The target was uL14, a protein of the eukaryotic large ribosomal subunit. The site combined a largely hydrophobic strand surface with neighbouring loops, bordered by basic side chains, and the binder was a nanobody.

Target sequence: MAQKGKGVINGTKFRTTLGLPVGANINCADNSGAKSLCIVAVTRVRGRLNRLPSSGPGSMVLVTVKKGKPELKKKITIAIIIRQKKSWRRKDGNFVLFEDNAAVIANPKGDLKGSSIAGPVAKECADLWPKIAAIANSIL

Starting nanobody: QVQLQESGGGLVQPGGSLRLSCAASGSIAGALLLGWYRQPPGKQREWVATIFIEGNTDYADSVKGRFAISRDNAKNTVYLQMNDLKPEDTAVYYCNAEWRRSGSWGQGTQVTVSS

Here is the predicted structure of the unmutated complex.
């Protein structure tokens, strides 16, 4: 399969979607020792107390580690979303989607716990997080 | 919405200490994350320290070993103990709390480290 992380459809308008709600399970794409994460809260959500927030590429989220090293499991930590499966529309009118939902573990400054990122990083994430952009092998 | 109010800022000489407090108008026991940030003069707000609901902490490299974050759930207060203060620690300090469905920021307290 061609890499789904970069799709271009001229002349078609798609709605932009933040596709990762609280409760979503996502892959950990770094080498921190975490394999699978669950989103428990989205930081930077403004205002609404009763709304379940959604996240997308570049969002900083609070997660639990579902699979990975025992010392990481069951603890709340911070992650930054780098890929999402649900498509969204970019300013140029094209839509983009990735093959998986993925995040990397980081501190609030954006420093990664790991030293490498597997797979592509969405441009929206790389634009917000210079440390991630510097480590990314591919930005789509 | 839980309101946060910082206090304990002031003028201190290099090498000195301050303890910042952040009083919440409601319970912080369920807060997933509590943190301190600071905004130095002319710069963007930067992260200082975080304490998670399980009690684990993390710090910016520039303050490790000098600052300690703690929480007192009975008093609905989060603290930042700042030791061995340096002029570059001069900033407005803000506290932050994040729950599953909401977040809150304080109004800030000024810390000035100057001879």
């Amino acid at each position: 399969m061609a890499q789904k992380g970069k799709g271009v459809i001229n002349g078609t308008k798609f709605r932009t979607t933040l596709g990762l709600p609280v409760g979503a399970n996502i892959n950990c794409a770094d080498n921190s020792g975490a394999k699978s994460l669950c989103i428990v809260a989205v930081t930077r959500v403004r205002g609404r107390l009763n709304r379940l927030p959604s996240s997308g590429p570049g969002s900083m989220v609070l997660v639990t580690v579902k699979k990975g090293k025992p010392e990481l499991k069951k603890k709340i930590t911070i992650a930054i979303i780098i890929r999402q499966k649900k498509s969204w529309r970019r300013k140029d009118g094209n839509f983009v989607l990735f093959e998986d939902n993925a995040a990397v573990i980081a501190n609030p400054k954006g420093d990664l716990k790991g030293s490498s990122i597997a797979g592509p990083v969405a441009k929206e994430c790389a634009d917000l997080w210079p440390k991630i952009a510097a480590i990314a092998n591919s930005i789509l | 919405q839980v309101q946060l109010q910082e206090s304990g800022g002031g003028l201190v000489q290099p090498g000195g200490s301050l303890r910042l407090s952040c009083a919440a108008s409601g319970s912080i026991a369920g807060a997933l994350l509590l943190g301190w940030y600071r905004q130095p003069p002319g710069k963007q707000r930067e992260w200082v320290a975080t304490i998670f609901i399980e009690g684990n902490t993390d710090y910016a490299d520039s303050v490790k070993g000098r600052f300690a974050i703690s929480r007192d759930n009975a008093k609905n207060t989060v603290y930042l103990q700042m030791n061995d203060l340096k002029p570059e620690d001069t900033a407005v300090y803000y506290c932050n709390a994040e729950w599953r469905r909401s977040g809150s920021w304080g109004q800030g307290t000024q810390v000035t480290v100057s001879s």

Residues are numbered sequentially along each chain, not by an antibody scheme. All structures and binding outcomes here were computed by a predictive model, not measured.

At the start, the binder's CDR1 residues Leu32 and Leu33 lay against target Leu62, with Leu33 also reaching Ile78. In CDR2, Phe52 covered the target strand from Ile76 to Ile78, while Glu54 met Lys75 and hydrogen-bonded to the Ile76 backbone. Framework Trp47 rested on target Asn107 and Pro108, and Glu98 of CDR3 on Thr43. This nanobody was the first incumbent, the best design so far, on which new swaps were made and against which they were judged.

The first design, E54P, gave a predicted loss. Proline still touched target Lys75 and Ile76, but it can donate no hydrogen bond, and the one to the Ile76 backbone disappeared. Binder Asn56 took over that bond and leaned on Lys75, apparently without making up the difference.

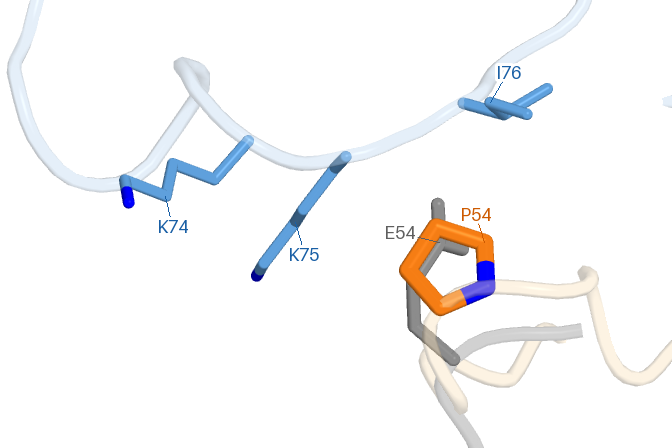
E54P beside target Lys74, Lys75 and Ile76, with the old side chain gray, the new one orange and target residues blue. Only one of the repeated predictions is pictured each time, with dashes for its possible hydrogen bonds; the text counts only contacts that most of the models share.

With L33Q/R101E/S102G, predicted binding was far weaker, and no reliable pose emerged. Glutamine put a polar amide where leucine had met target Leu62 and Ile78, a plausible cause. The two CDR3 residues had only grazed the target loop around Leu49, though their share of the loss could not be separated.

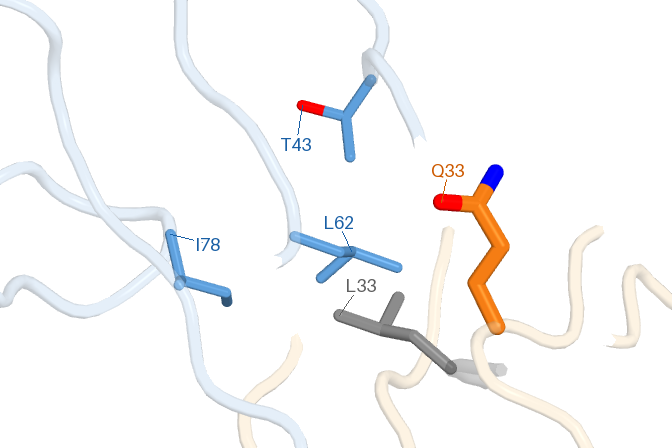
L33Q with target Thr43, Leu62 and Ile78.

F52M produced a predicted gain and became the incumbent. Methionine kept the hydrophobic contacts with target Ile76 and Ile78 but gave up Thr77. Elsewhere, binder Trp47 reached target Lys109, and binder Trp105 settled against Val45 and hydrogen-bonded to the Arg44 backbone. The flexible side chain may have let the nanobody seat a little differently.

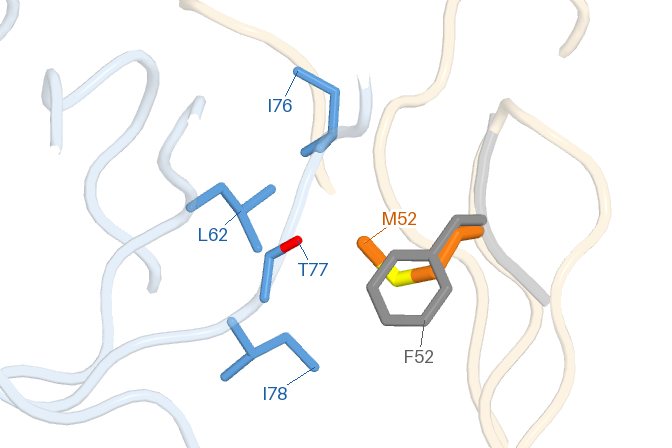
F52M with target Leu62, Ile76, Thr77 and Ile78.

I53M/E54L/D58Y was expected to be a much weaker binder and could not be placed with confidence. Binder Ile53 and Glu54 had both rested on target Ile76, while Asp58 had only brushed Asn107. Leucine has no polar side-chain group to offer the strand edge, which may have mattered, but all three changes came together.

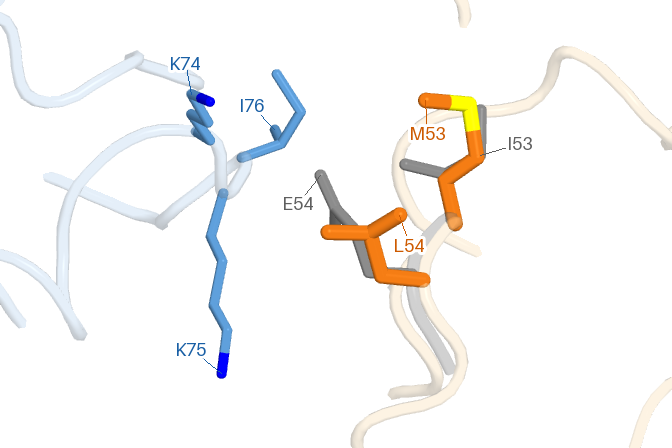
E54L and I53M, laid onto the earlier design's pose, near target Lys74, Lys75 and Ile76.

L33F alone caused a large predicted loss. Phenylalanine touched the same target Leu62 and Ile78 as leucine had, but the pose shifted and binder Trp105 lost its hold on Arg44 and Val45. Hydrophobicity was evidently not enough, and the rigid ring was probably the wrong size or shape for this spot.

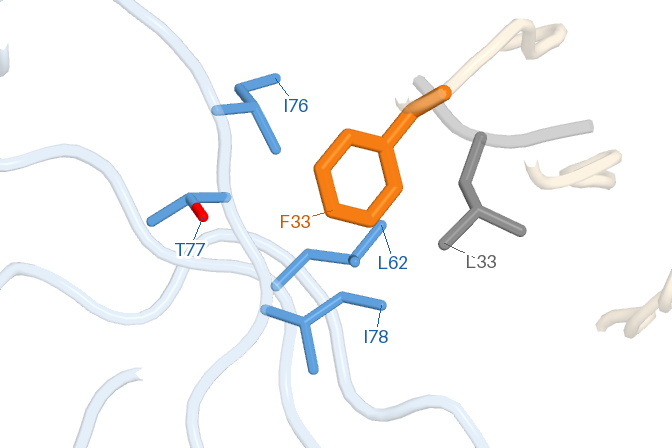
L33F with target Leu62, Ile76, Thr77 and Ile78.

The predicted effect of L33E/M52A/E98K was strongly negative, with no dependable pose. The swaps put a charge against target Leu62 and Ile78, removed most of the side chain covering Ile76 and Ile78, and reversed the charge beside Thr43, near Arg44. Any of these could have been costly.

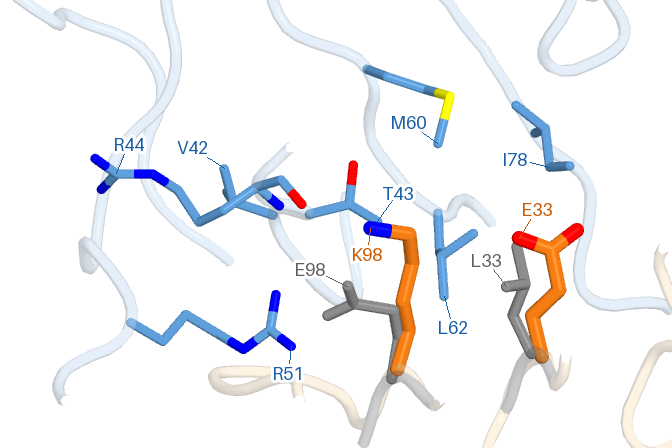
E98K and L33E, laid onto the earlier design's pose, with target residues including Thr43, Arg44, Leu62 and Ile78.

For E54T/W99F/S102V, predicted binding was again much weaker, and the placement was uncertain. Binder Trp99 had scarcely met target Ala41, and Ser102 had no steady partner. Suspicion therefore fell on the short threonine, which might not reach the Ile76 backbone as glutamate had, although it was not tested alone.

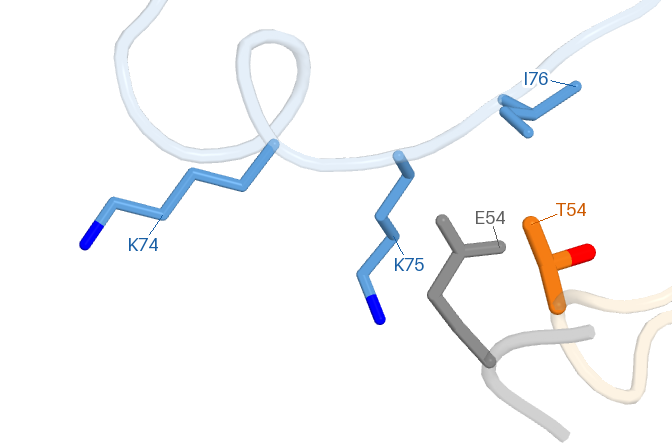
E54T with target Lys74, Lys75 and Ile76.

L33M/R100K/R101T/G103E came out as a predicted loss. Methionine preserved the contacts with target Leu62 and Ile78, and the three CDR3 positions stayed marginal. However, the pose moved, binder Met52 left Ile78, and Trp105 left Arg44 and Val45. The shift resembled that with L33F, suggesting without proving that leucine's shape helped seat the binder.

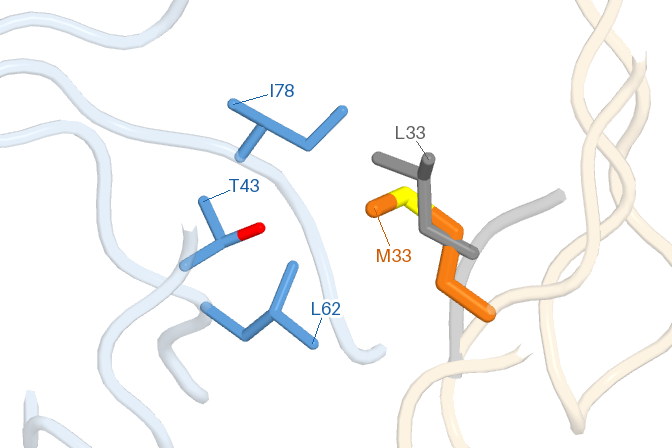
L33M with target Thr43, Leu62 and Ile78.

E54Q/N56D/D58Q made predicted binding stronger, and all three swaps passed into the new incumbent. Gln54 kept the contact with target Lys75 and the hydrogen bond to the Ile76 backbone, though it no longer packed against Ile76. Asp56 formed a salt bridge with Lys75, which asparagine had hardly touched, while Gln58 only skimmed Ile78 and Asn107. The charge pair was the likeliest benefit, but was not isolated. The Trp105 contacts vanished here too, so they were not essential.

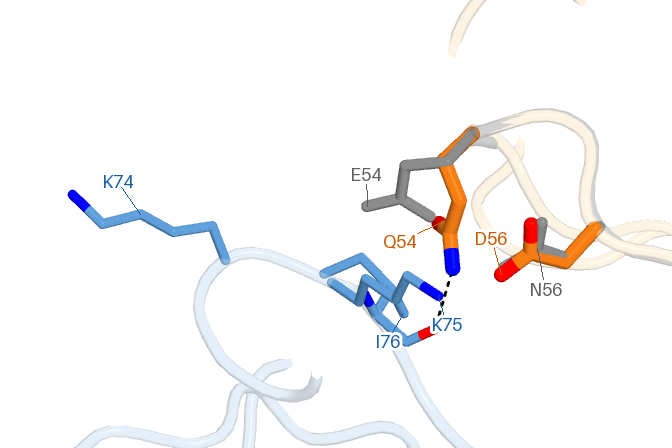
E54Q and N56D with target Lys74, Lys75 and Ile76.

L32F/D56L/R100H led to a large predicted loss. Leucine could not maintain the salt bridge to target Lys75, and the nanobody adopted a different pose. Binder residue 32 moved from target Leu62 and Ile76 to Ile78, Asn107 and Pro108. His100, replacing a peripheral arginine, hydrogen-bonded to Asn107 and touched Asp111, but these new contacts apparently did not compensate.

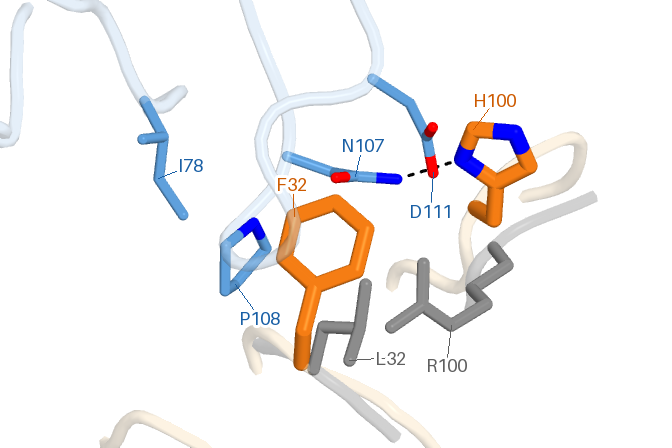
L32F and R100H, with the old binder laid onto the new pose, near target Ile78, Asn107, Pro108 and Asp111.

E98H was expected to be a weaker binder. Histidine kept the contact with target Thr43 and added Arg44, yet the pose shifted. Glutamate's negative charge may have suited this basic neighbourhood better, although it had shown no salt bridge.

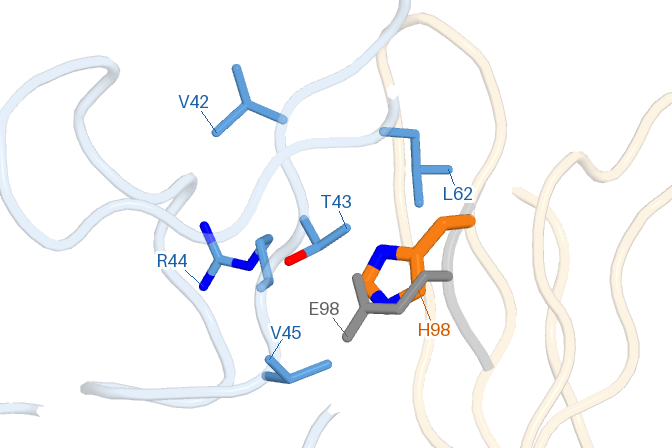
E98H with target Val42, Thr43, Arg44, Val45 and Leu62.

The effect of M52F/Q54E/Q58D, which restored three starting residues, was predicted to be negative. Phe52 regained target Thr77, Glu54 regained its packing on Ile76, and Asp58 remained marginal, so the contacts did not explain the loss. With Asp56 retained, two more acids may have crowded CDR2 with negative charge.

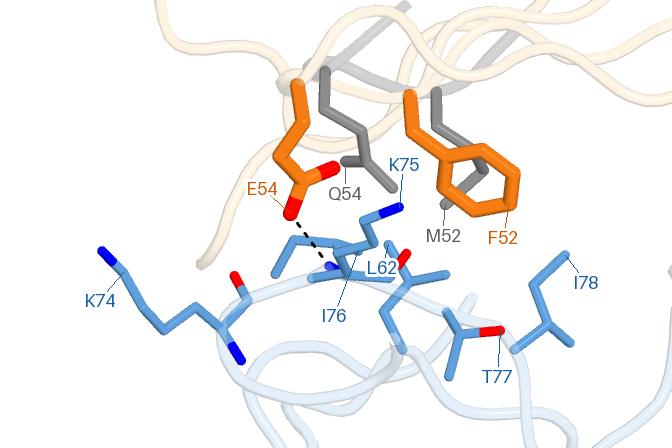
M52F and Q54E with target Leu62 and Lys74 through Ile78.

L33G/E98S/G103N weakened predicted binding sharply and left the pose unresolved. Glycine removed the side chain that had met target Leu62 and Ile78, and serine shortened the one on Thr43. Those losses probably outweighed the change at binder position 103, which had no steady target contact.

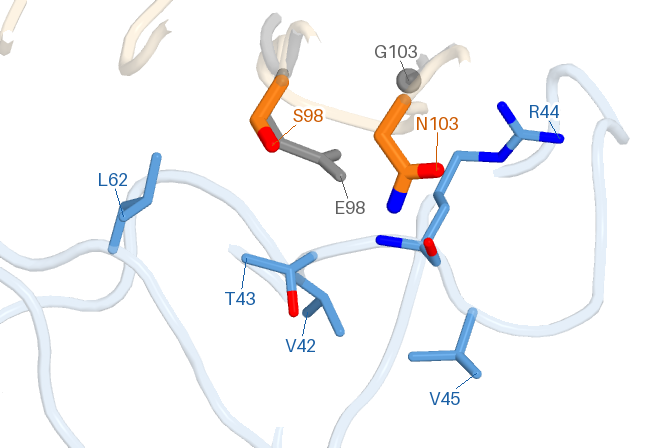
E98S and G103N, laid onto the earlier design's pose, near target Val42 through Val45 and Leu62.

Q54N gave a predicted loss. With the same amide on a chain one methylene shorter, asparagine lost the hydrogen bond to the target's Ile76 backbone and barely reached Lys75. This single swap suggested that the position needed length as well as polarity.

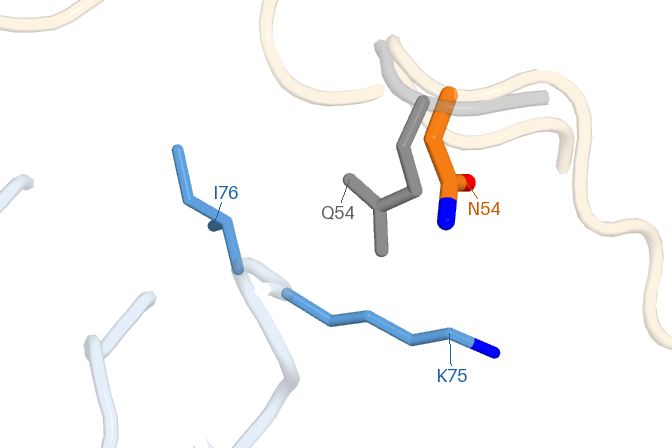
Q54N with target Lys75 and Ile76.

G30S left predicted binding essentially unchanged. Neither glycine nor serine at this CDR1 position made steady contact with the target, and the incumbent kept its glycine.

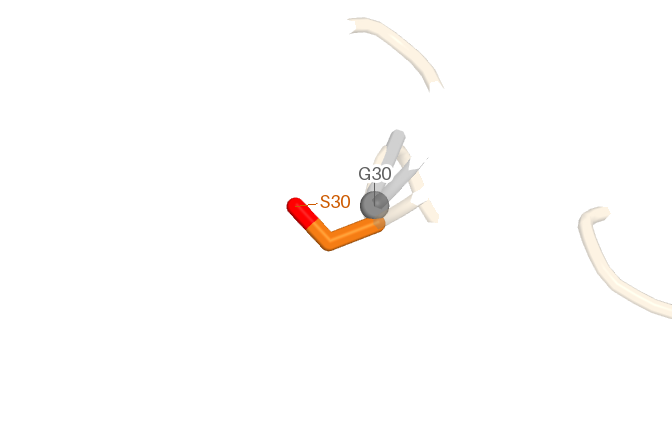
G30S, with no target residue close enough to be drawn.

L34M/T50I/M52F/G103T was expected to be a stronger binder and took over as incumbent. Ile50 packed against target Pro108, which threonine had only grazed, pairing a nonpolar side chain with the proline ring. Phe52 again spanned Ile76, Thr77 and Ile78, and binder Gln54 gained packing on Ile76. Met34 and Thr103 had no steady target contacts. No swap could be credited alone, but phenylalanine had now featured in both a gain and a loss, so its value probably depended on its neighbours.

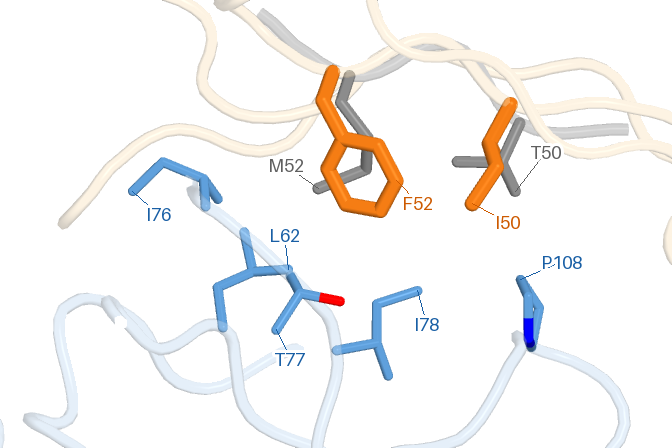
M52F and T50I with target Leu62, Ile76, Thr77, Ile78 and Pro108.

With L33F/R100G/R101Q, the predicted loss was large. Phe33 kept target Leu62 and added Val45, but binder Leu32 and Ile53 both came away from Ile76. The two arginines had made only glancing contacts, around target Ala41 and Arg51. Given the earlier result for L33F alone, the ring was the likeliest cause.

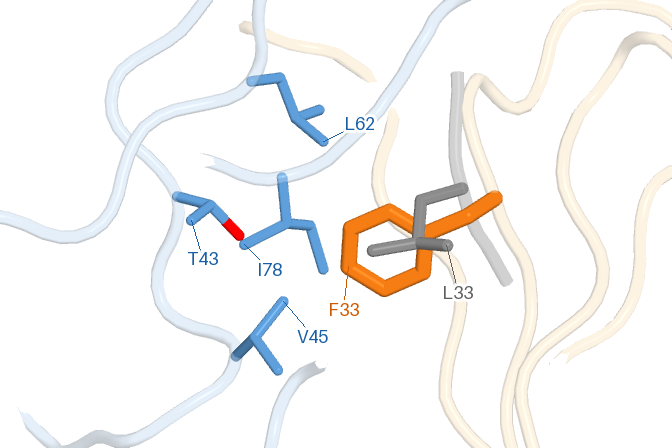
L33F with target Thr43, Val45, Leu62 and Ile78.

The best design overall carried L34M/T50I/E54Q/N56D/D58Q/G103T relative to the start, with Phe52 restored. Its predicted binding was far stronger than the starting nanobody's, and its interface was modelled with confidence.

Final nanobody: QVQLQESGGGLVQPGGSLRLSCAASGSIAGALLMGWYRQPPGKQREWVAIIFIQGDTQYADSVKGRFAISRDNAKNTVYLQMNDLKPEDTAVYYCNAEWRRSTSWGQGTQVTVSS

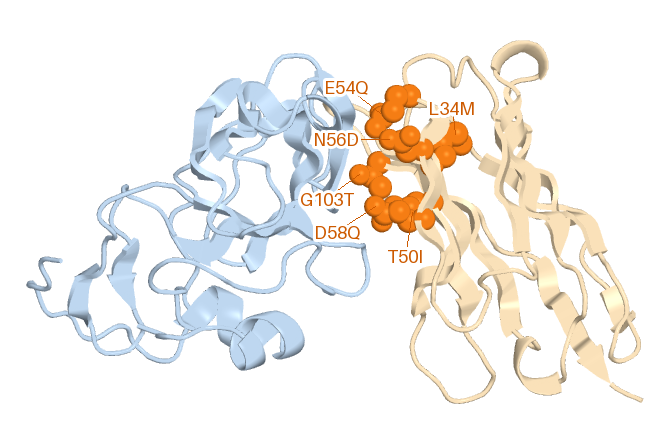
The whole final complex, with the target pale blue, the binder pale orange and side chains that differ from the start as orange spheres.

The predictions favored a hydrophobic cover for target Leu62 and Ile76 through Ile78, supplied by binder Leu32, Leu33, Ile53 and either phenylalanine or methionine at position 52. Binder Trp47 lay along target Asn107 to Lys109, with nonpolar Ile50 joining it on Pro108. At the strand edge, they favored a long polar residue at binder position 54, glutamine in the best design, to hydrogen-bond to the Ile76 backbone, along with Asp56 to pair with target Lys75. Glutamate was preferred at binder position 98, against target Thr43.

The predictions argued against proline or a shortened side chain at position 54, histidine at 98, and an aromatic ring at 33. Every design that replaced Leu33 lost ground, although only phenylalanine was tested alone. Added contacts were no guarantee of a predicted gain, particularly when they came with a displaced pose.